# Side-chain changes in a minibinder against a Bacillota alkylhydroperoxidase family enzyme

The binder covers a surface of helices and loops on its target, an alkylhydroperoxidase family enzyme from Bacillota. Leucine and aromatic side chains lie there among charged groups of both signs.

Target sequence: MAYISQIEYEKASDEVKHQIDRQISENGRITNMKLTLLHSLPSYHALMEWYPLEKTIEQFLGERAVNFFCYAISTENDCLICSVFFRKILKDLNIDFNTFQFTEEEDILIRYGRAIVNDANHVPEEVFDELKKHWNEEQIVAITAFATIMIATNLINKILQVDLDDYLKAYTKD

Starting 63-residue minibinder: SRTYTEEDLEEMKAIAEEVLAETGSEEDAEEFRALMESNESPSIKRRQAQAIAQRAEKKALKR

Structure prediction before any mutation:
Amino acid sequence: MAYISQIEYEKASDEVKHQIDRQISENGRITNMKLTLLHSLPSYHALMEWYPLEKTIEQFLGERAVNFFCYAISTENDCLICSVFFRKILKDLNIDFNTFQFTEEEDILIRYGRAIVNDANHVPEEVFDELKKHWNEEQIVAITAFATIMIATNLINKILQVDLDDYLKAYTKD
Amino acid sequence: SRTYTEEDLEEMKAIAEEVLAETGSEEDAEEFRALMESNESPSIKRRQAQAIAQRAEKKALKR
């Protein structure tokens, strides 16, 4: 059992109900993590900034690269429910984990994400040299800010031991 | 420290099997099989199965 109970819709405040309804309307469901975060609306809103940051970097990285970046960060940070979530997205994008090849940009992003998780105080200088070959300073700041909120998401799920969502359990049985 | 039930173990087992089928080595698959066949508690099996799966996932990104 997870350390924190999930919000029960019928007992929730009007604003929490609104957020649940919005998540279901926009995404088809609400995840266990969001039902955990909704105990604290400020905490929920802070972590939901993941989505506009994701959209910002997706505009120049593309959907596949962003999801590989998330997967790299989540696996390096040992967040299994996070990595399962991104594995599903990558498989829905037709990635065959046995045969795929990374683009040059994806390889740089994976190395950057791993370096941040492993030791943010000592990201190798050559990694920044490679980032600068592909992206300007505004873009690098956006990539970095997104990585930090992805890590924050990993930590919430790990610390509170949020359970894997049911729709992902059916996927993993195959 | 969280205590895991048989249901928690079955969930983790399904995750580990899927990851190992796509990303694991023969050595990882054998370690997983031996663990599942052992007399360890559900909590020990659950934690160790997670560790095996997480190790296999990292290998997928190091090709």

All structures and binding outcomes described here come from computation, and none has been measured. Initially, binder helix 1 meets target Leu80, Arg87, Lys91, Leu164 and Lys169, while helix 3 lies against target Tyr71, Thr75, Asp78 and Ser83. Both terminal loops also touch the enzyme. Each step is built on, and compared with, the current lead, the best design so far.

## 1. Lys62Glu and Arg63Ser

Lys62Glu with Arg63Ser, in the C-terminal loop, is strongly disfavored by the calculation. Binder Lys62 has no stable partner, but Arg63 hydrogen-bonds to the backbone of target Phe97 and Asn98. Serine may be too short to do so, although the variant cannot be placed reliably and neither change is isolated.

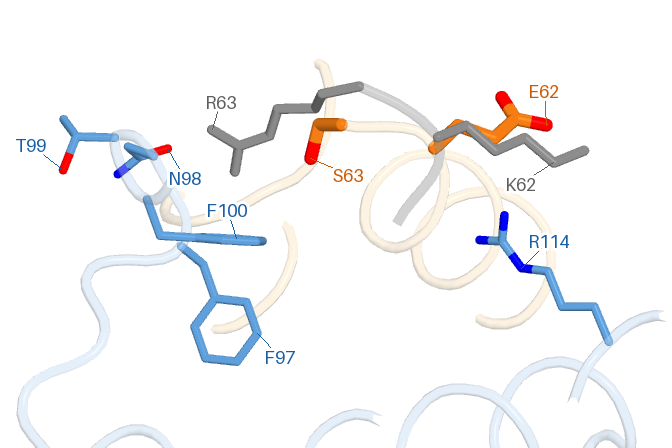
Arg63Ser and Lys62Glu, with old side chains in gray, new ones in orange and target residues, including Phe97, Asn98 and Arg114, in blue. Here and below, any dashes link polar atoms that lie close in one sampled model; the text goes by what most predictions agree on, which may be fewer bonds.

## 2. Glu11Asp

Glu11Asp in helix 1 underperforms in silico. The glutamate forms a salt bridge with target Lys169 while lying near the like charge of target Asp163. Aspartate keeps the charge on a shorter chain, suggesting that its placement matters, but no dependable pose shows how.

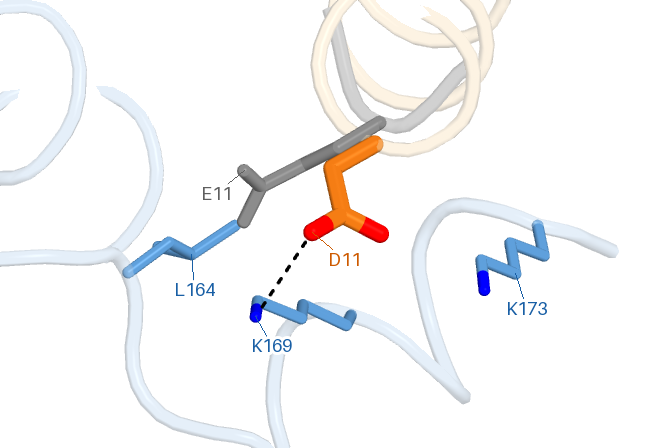
Glu11Asp beside target Leu164, Lys169 and Lys173.

## 3. Val19Gln and Thr23Met

Together, Val19Gln and Thr23Met are far inferior by the score. Both original helix 1 residues only graze target Arg87. Longer side chains might crowd this spot, but the variant's position is uncertain, and such light contacts do not explain the loss.

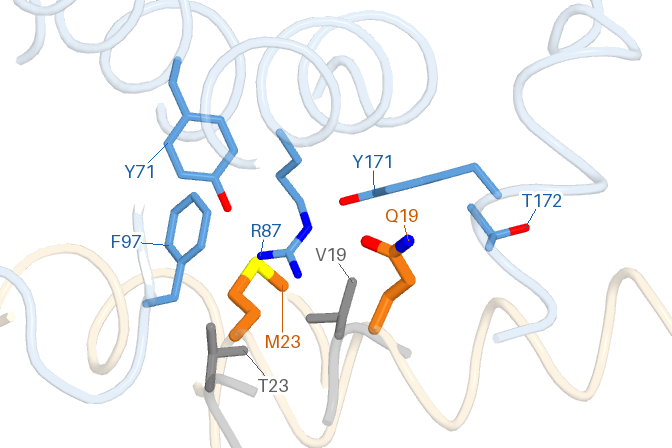
Val19Gln and Thr23Met with target Tyr71, Arg87, Phe97 and Tyr171.

## 4. Glu57Arg

The helix 3 change Glu57Arg is computed to be highly unfavorable. The glutamate hydrogen-bonds to target Tyr71 and Ser83 and rests against Thr75. Arginine, for which no reliable complex emerges, replaces an acceptor with a larger, positive donor that plausibly fits poorly near target Arg87.

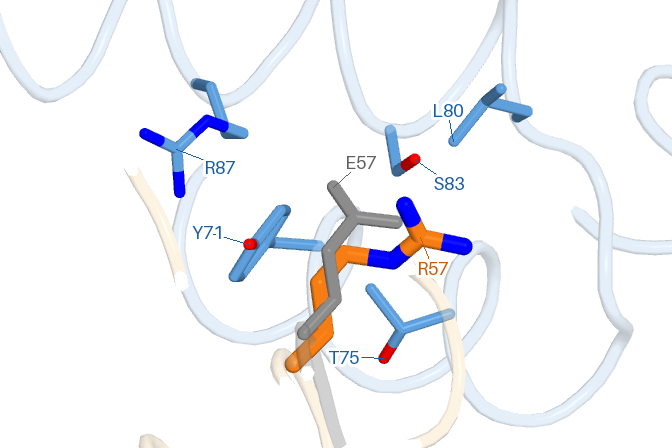
Glu57Arg among target Tyr71, Thr75, Ser83 and Arg87.

## 5. Gln50Asn

Gln50Asn, also in helix 3, underperforms severely in silico. The glutamine only brushes target Leu80, and asparagine retains the amide with one methylene fewer. The variant has no well-defined placement, and the contacts leave the size of the effect unexplained.

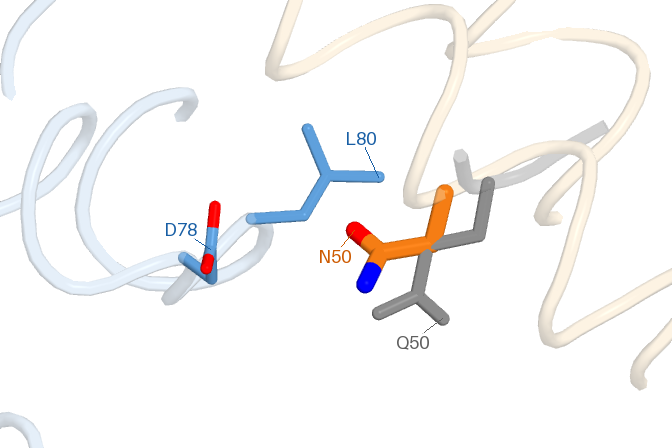
Gln50Asn next to target Asp78 and Leu80.

## 6. Arg63Lys

The calculation strongly disfavors Arg63Lys at the binder's C-terminus. Lysine preserves the charge but lacks the guanidinium group, which suits hydrogen bonding to the backbone of target Phe97 and Asn98. The new contacts cannot be assigned, but charge alone appears insufficient.

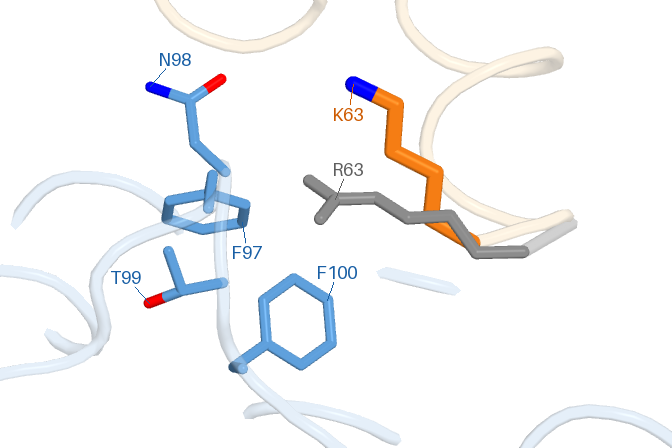
Arg63Lys alongside target Phe97, Asn98, Thr99 and Phe100.

## 7. Arg2Pro, Leu20Phe and Glu57Leu

Combining Arg2Pro, Leu20Phe and Glu57Leu gives a design far inferior by the score. In the N-terminal loop, binder Arg2 hydrogen-bonds to target Gln161 and the Met1 backbone, whereas Leu20 in helix 1 has no lasting contact. Proline cannot donate such bonds, and leucine at 57 cannot hydrogen-bond to target Tyr71 or Ser83. Either loss could underlie the uncertain pose.

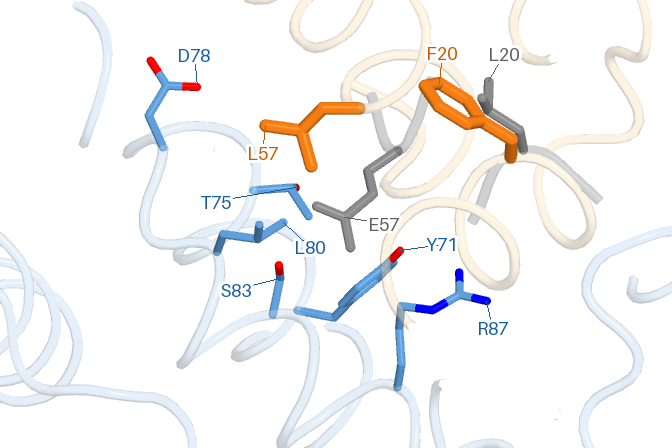
Glu57Leu and Leu20Phe with target Tyr71, Thr75, Ser83 and Arg87.

## 8. Lys13Arg, Glu57Leu and Lys62Arg

Lys13Arg, Glu57Leu and Lys62Arg are jointly computed to be very unfavorable. Neither lysine, in helix 1 or the C-terminal loop, steadily engages the target, and both replacements conserve charge. Suspicion therefore falls on the lost carboxylate at 57, though that change is not isolated and the binding mode is unresolved.

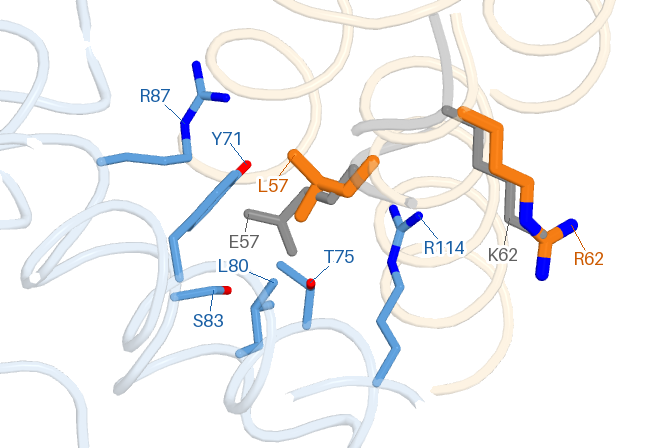
Glu57Leu and Lys62Arg with target Tyr71, Ser83, Arg87 and Arg114.

## 9. Tyr4Phe and Ile15Phe

Tyr4Phe with Ile15Phe underperforms by a wide margin in silico. Binder Tyr4, in the N-terminal loop, skims target Gln161, while Ile15 in helix 1 sits against target Leu80 and Leu164. A rigid ring may be too bulky for that patch, but without a trustworthy pose the missing tyrosine hydroxyl remains another candidate.

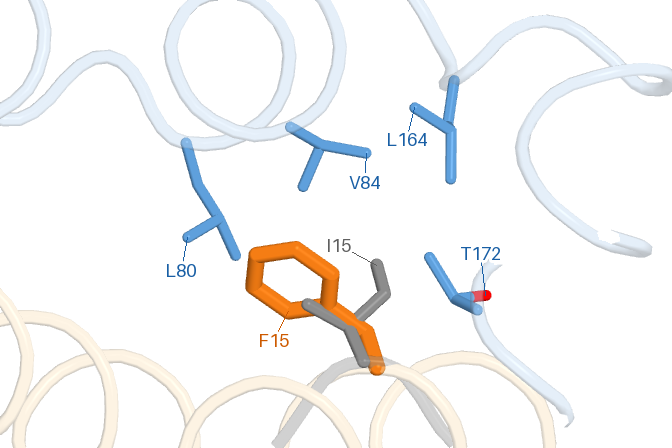
Ile15Phe facing target Leu80, Val84, Leu164 and Thr172.

## 10. Lys58Ser and Arg63Gln

The pair Lys58Ser and Arg63Gln is heavily disfavored by the calculation. Binder Lys58, in helix 3, lies along target Thr75 and forms a salt bridge with Asp78. Serine cannot keep that bridge, and glutamine may replace the terminal arginine's hydrogen bonds poorly. No reliable placement distinguishes these possibilities.

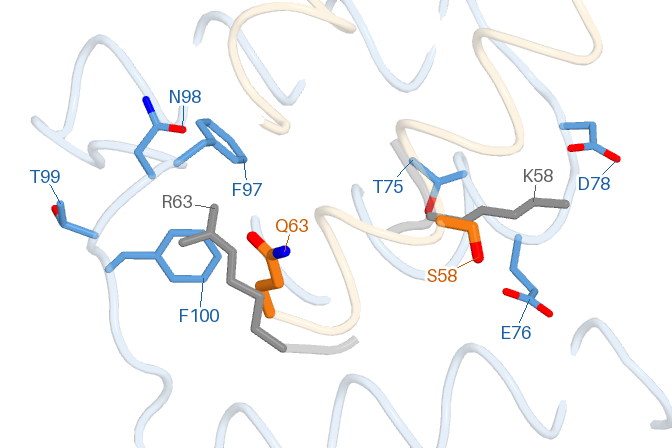
Lys58Ser and Arg63Gln near target Thr75, Asp78, Phe97 and Asn98.

## 11. Ser1Pro and Glu22Lys

By the score, Ser1Pro with Glu22Lys is far inferior, and the starting design remains the current lead. The binder's first residue has no regular partner, whereas Glu22 in helix 1 pairs with target Lys91. Reversing its charge probably introduces repulsion, although the variant's contacts are undetermined.

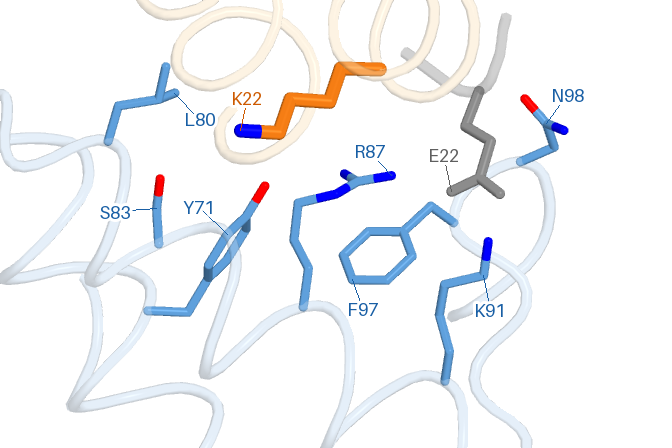
Glu22Lys with target Arg87, Lys91, Phe97 and Asn98.

## 12. Glu18Lys and Ala60Val

Glu18Lys with Ala60Val is favored by the calculation, and both enter the current lead. In helix 1, position 18 exchanges a salt bridge to target Arg87 for one to Asp174, and the lysine lies against target Tyr171 and Thr172. In helix 3, valine packs against target Phe100, which alanine scarcely reaches.

Elsewhere, binder Glu22 gains hydrogen bonds to target Asn98 and Tyr171, and binder Thr23 meets target Phe97, while binder Leu61 leaves target Phe102 and Arg114. The new charge pairing and added nonpolar surface may both contribute.

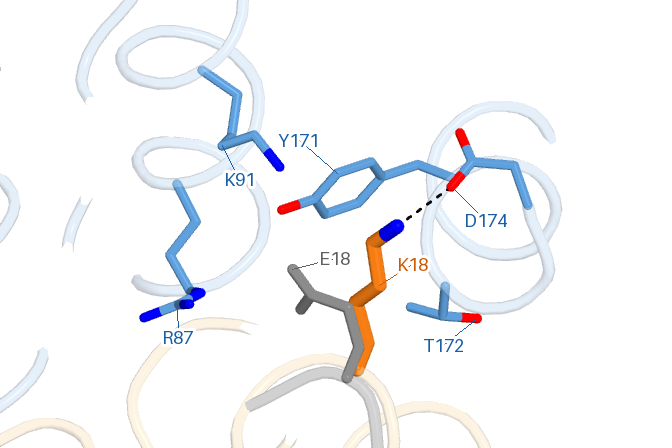
Glu18Lys with target Arg87, Tyr171, Thr172 and Asp174.

## 13. Gln54Asn

Gln54Asn in helix 3 outperforms the current lead in silico and is carried forward. Glutamine hydrogen-bonds to the backbone of target Asp78; asparagine gives up that bond but touches both Asp78 and Leu80. Binder Ala53 also reaches target Leu80, and new hydrogen bonds join binder Asp8 to target Met1 and the binder's Glu57 backbone to target Tyr71. The shorter amide may let the helix sit closer, outweighing the salt bridges lost by binder Lys18 and Glu22.

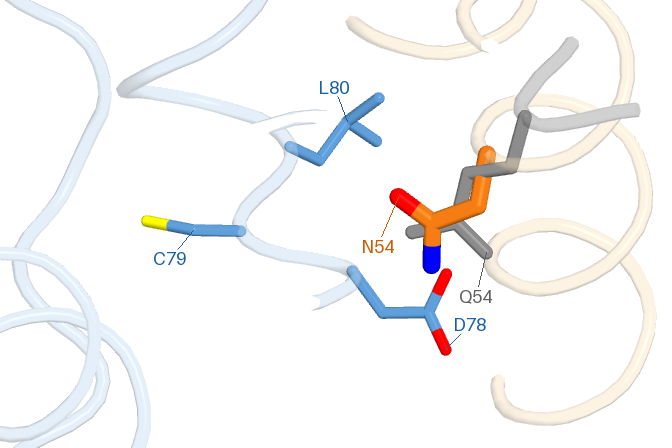
Gln54Asn beside target Asp78, Cys79 and Leu80.

## 14. Glu11Asp, Ile15Leu and Glu26Lys

Glu11Asp, Ile15Leu and Glu26Lys together are computed to be highly unfavorable. Binder Glu11 now hydrogen-bonds to the backbone of target Met1, binder Ile15 still covers target Leu80 and Leu164, and Glu26 in helix 2 has no persistent contact. The variant lacks a credible pose. Aspartate is a plausible cause given step 2, but the other changes may contribute.

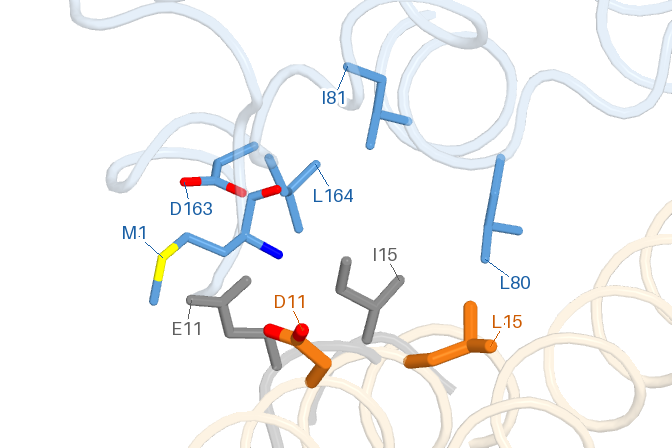
Ile15Leu and Glu11Asp with target Met1, Leu80, Asp163 and Leu164.

## 15. Val19Tyr

Val19Tyr in helix 1 is much inferior by the score. Valine lightly touches target Leu80, Val84 and Arg87, and the tyrosine variant cannot be positioned with confidence. As in step 3, there may be little room here for a larger side chain.

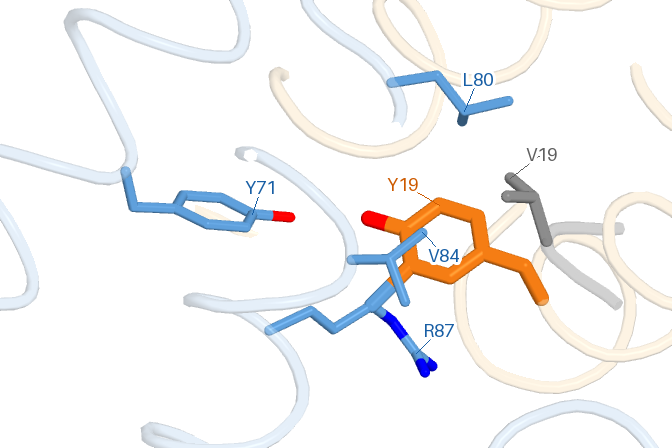
Val19Tyr among target Tyr71, Leu80, Val84 and Arg87.

## 16. Glu11Asp and Lys62Glu

Glu11Asp with Lys62Glu greatly underperforms in silico. Binder Asp11 forms a salt bridge with target Lys169, as does binder Glu62 with target Arg114. These replace hydrogen bonds to the target backbone, at Met1 for position 11 and at Phe97 and Asn98 for position 62. Binder Glu57 also loses its backbone bond to target Tyr71 and its packing against Ser83 and Arg87. The added ion pairs apparently cannot offset these losses.

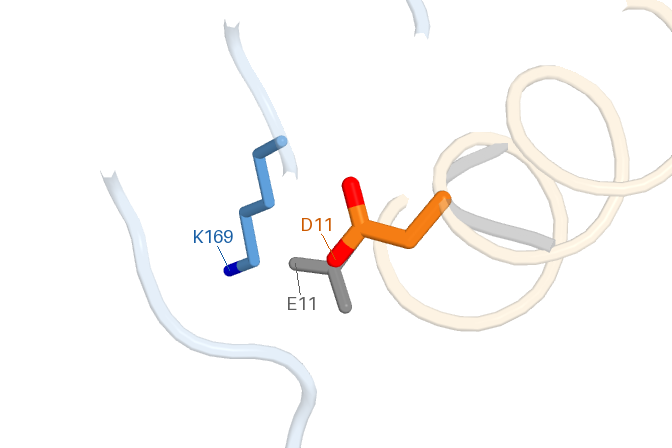
Glu11Asp beside target Lys169.

## 17. Tyr4Asn and Ala21Phe

The calculation strongly disfavors Tyr4Asn combined with Ala21Phe. Position 4 trades a glancing contact with target Gln161 for packing against Met1. In helix 1, binder Ala21 rests on target Tyr171, but phenylalanine finds no stable partner. Binder Glu57 loses the same contacts as in step 16, suggesting a shifted interface that cannot be assigned to either change alone.

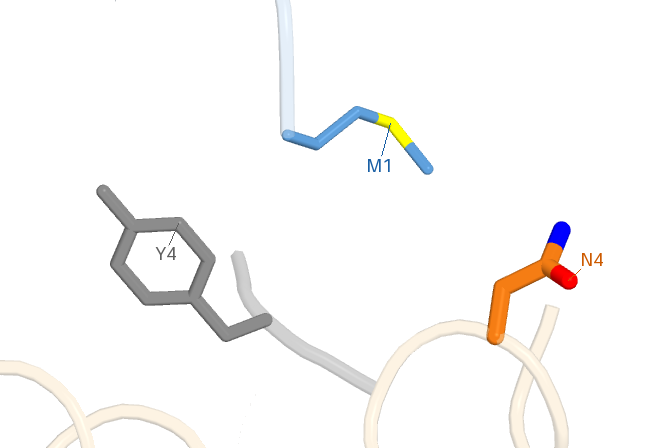
Tyr4Asn next to target Met1.

## 18. Ile15Leu, Glu37Lys and Arg46Tyr

The design with Ile15Leu, Glu37Lys and Arg46Tyr is superior by the score and becomes the current lead. Leucine keeps contact with target Leu80 and Leu164 and extends to Val84, Tyr171 and Thr172, perhaps because it branches farther from the backbone. Position 37 in helix 2 stays without a steady partner, while position 46 in helix 3 shifts a faint contact from target Gln161 to Leu164.

Binder Arg2 engages the target's N-terminus more fully and binder Glu11 no longer sits near target Asp163, although binder Asp8 loses its bond to target Met1. Leucine offers the most visible explanation, but it also appears in the disfavored step 14, so the credit belongs to the combination.

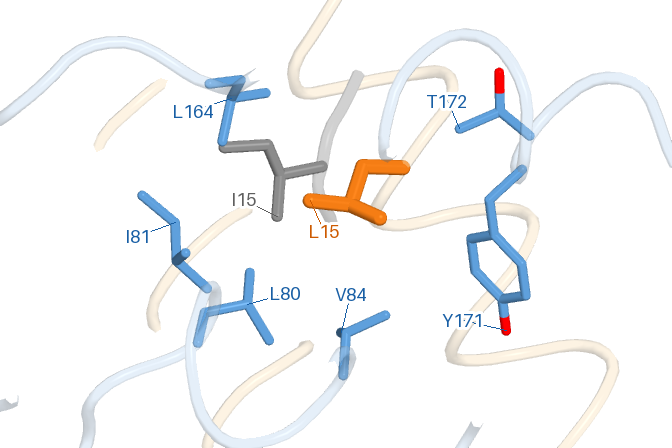
Ile15Leu with target Leu80, Val84, Leu164, Tyr171 and Thr172.

## What the predictions favor at this surface

The best design overall comes from step 18 and carries Ile15Leu, Glu18Lys, Glu37Lys, Arg46Tyr, Gln54Asn and Ala60Val. It far outperforms the start in silico, and its interface is predicted with confidence.

Final sequence: SRTYTEEDLEEMKALAEKVLAETGSEEDAEEFRALMKSNESPSIKYRQAQAIANRAEKKVLKR

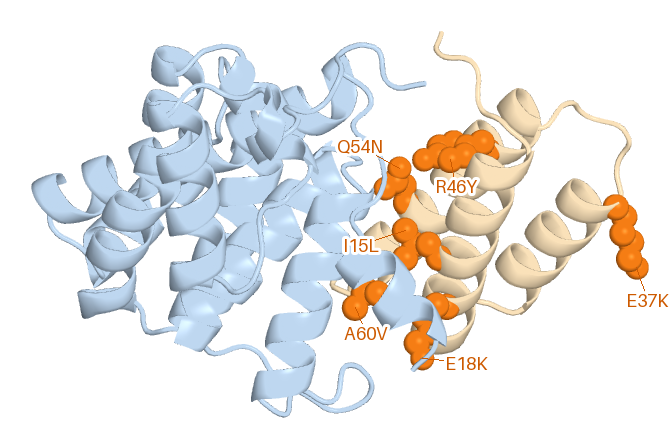
The whole final complex, with the target in pale blue, the binder in pale orange and side chains that differ from the start as orange spheres.

The predictions favor aliphatic side chains over the target's nonpolar patches. Binder Met12 and Leu15 cover target Leu80 and Leu164, while binder Val60 and Leu61 meet an aromatic group that includes target Tyr71, Phe97 and Phe100.

Around these patches, they favor matched polar groups: glutamates at binder positions 22 and 57 toward the target's Arg87 and Lys91 region, lysine at 58 toward target Asp78, and lysine at 18 along target Tyr171 and Thr172. Arginine at 2 holds the target's N-terminus and pairs with its Asp163. Length matters as well, with asparagine preferred at 54, glutamine at 50 and glutamate at 11. Arginine is preferred at 63 in the starting design, although it has no steady contact in the final one.

Single changes argue against arginine at 57, tyrosine at 19 and shortening at 11 or 50. Combined changes warn, less directly, against aromatic rings at 15 or 21, leucine at 57, a positive charge at 22, and new salt bridges that come at the expense of existing hydrogen bonds and packing.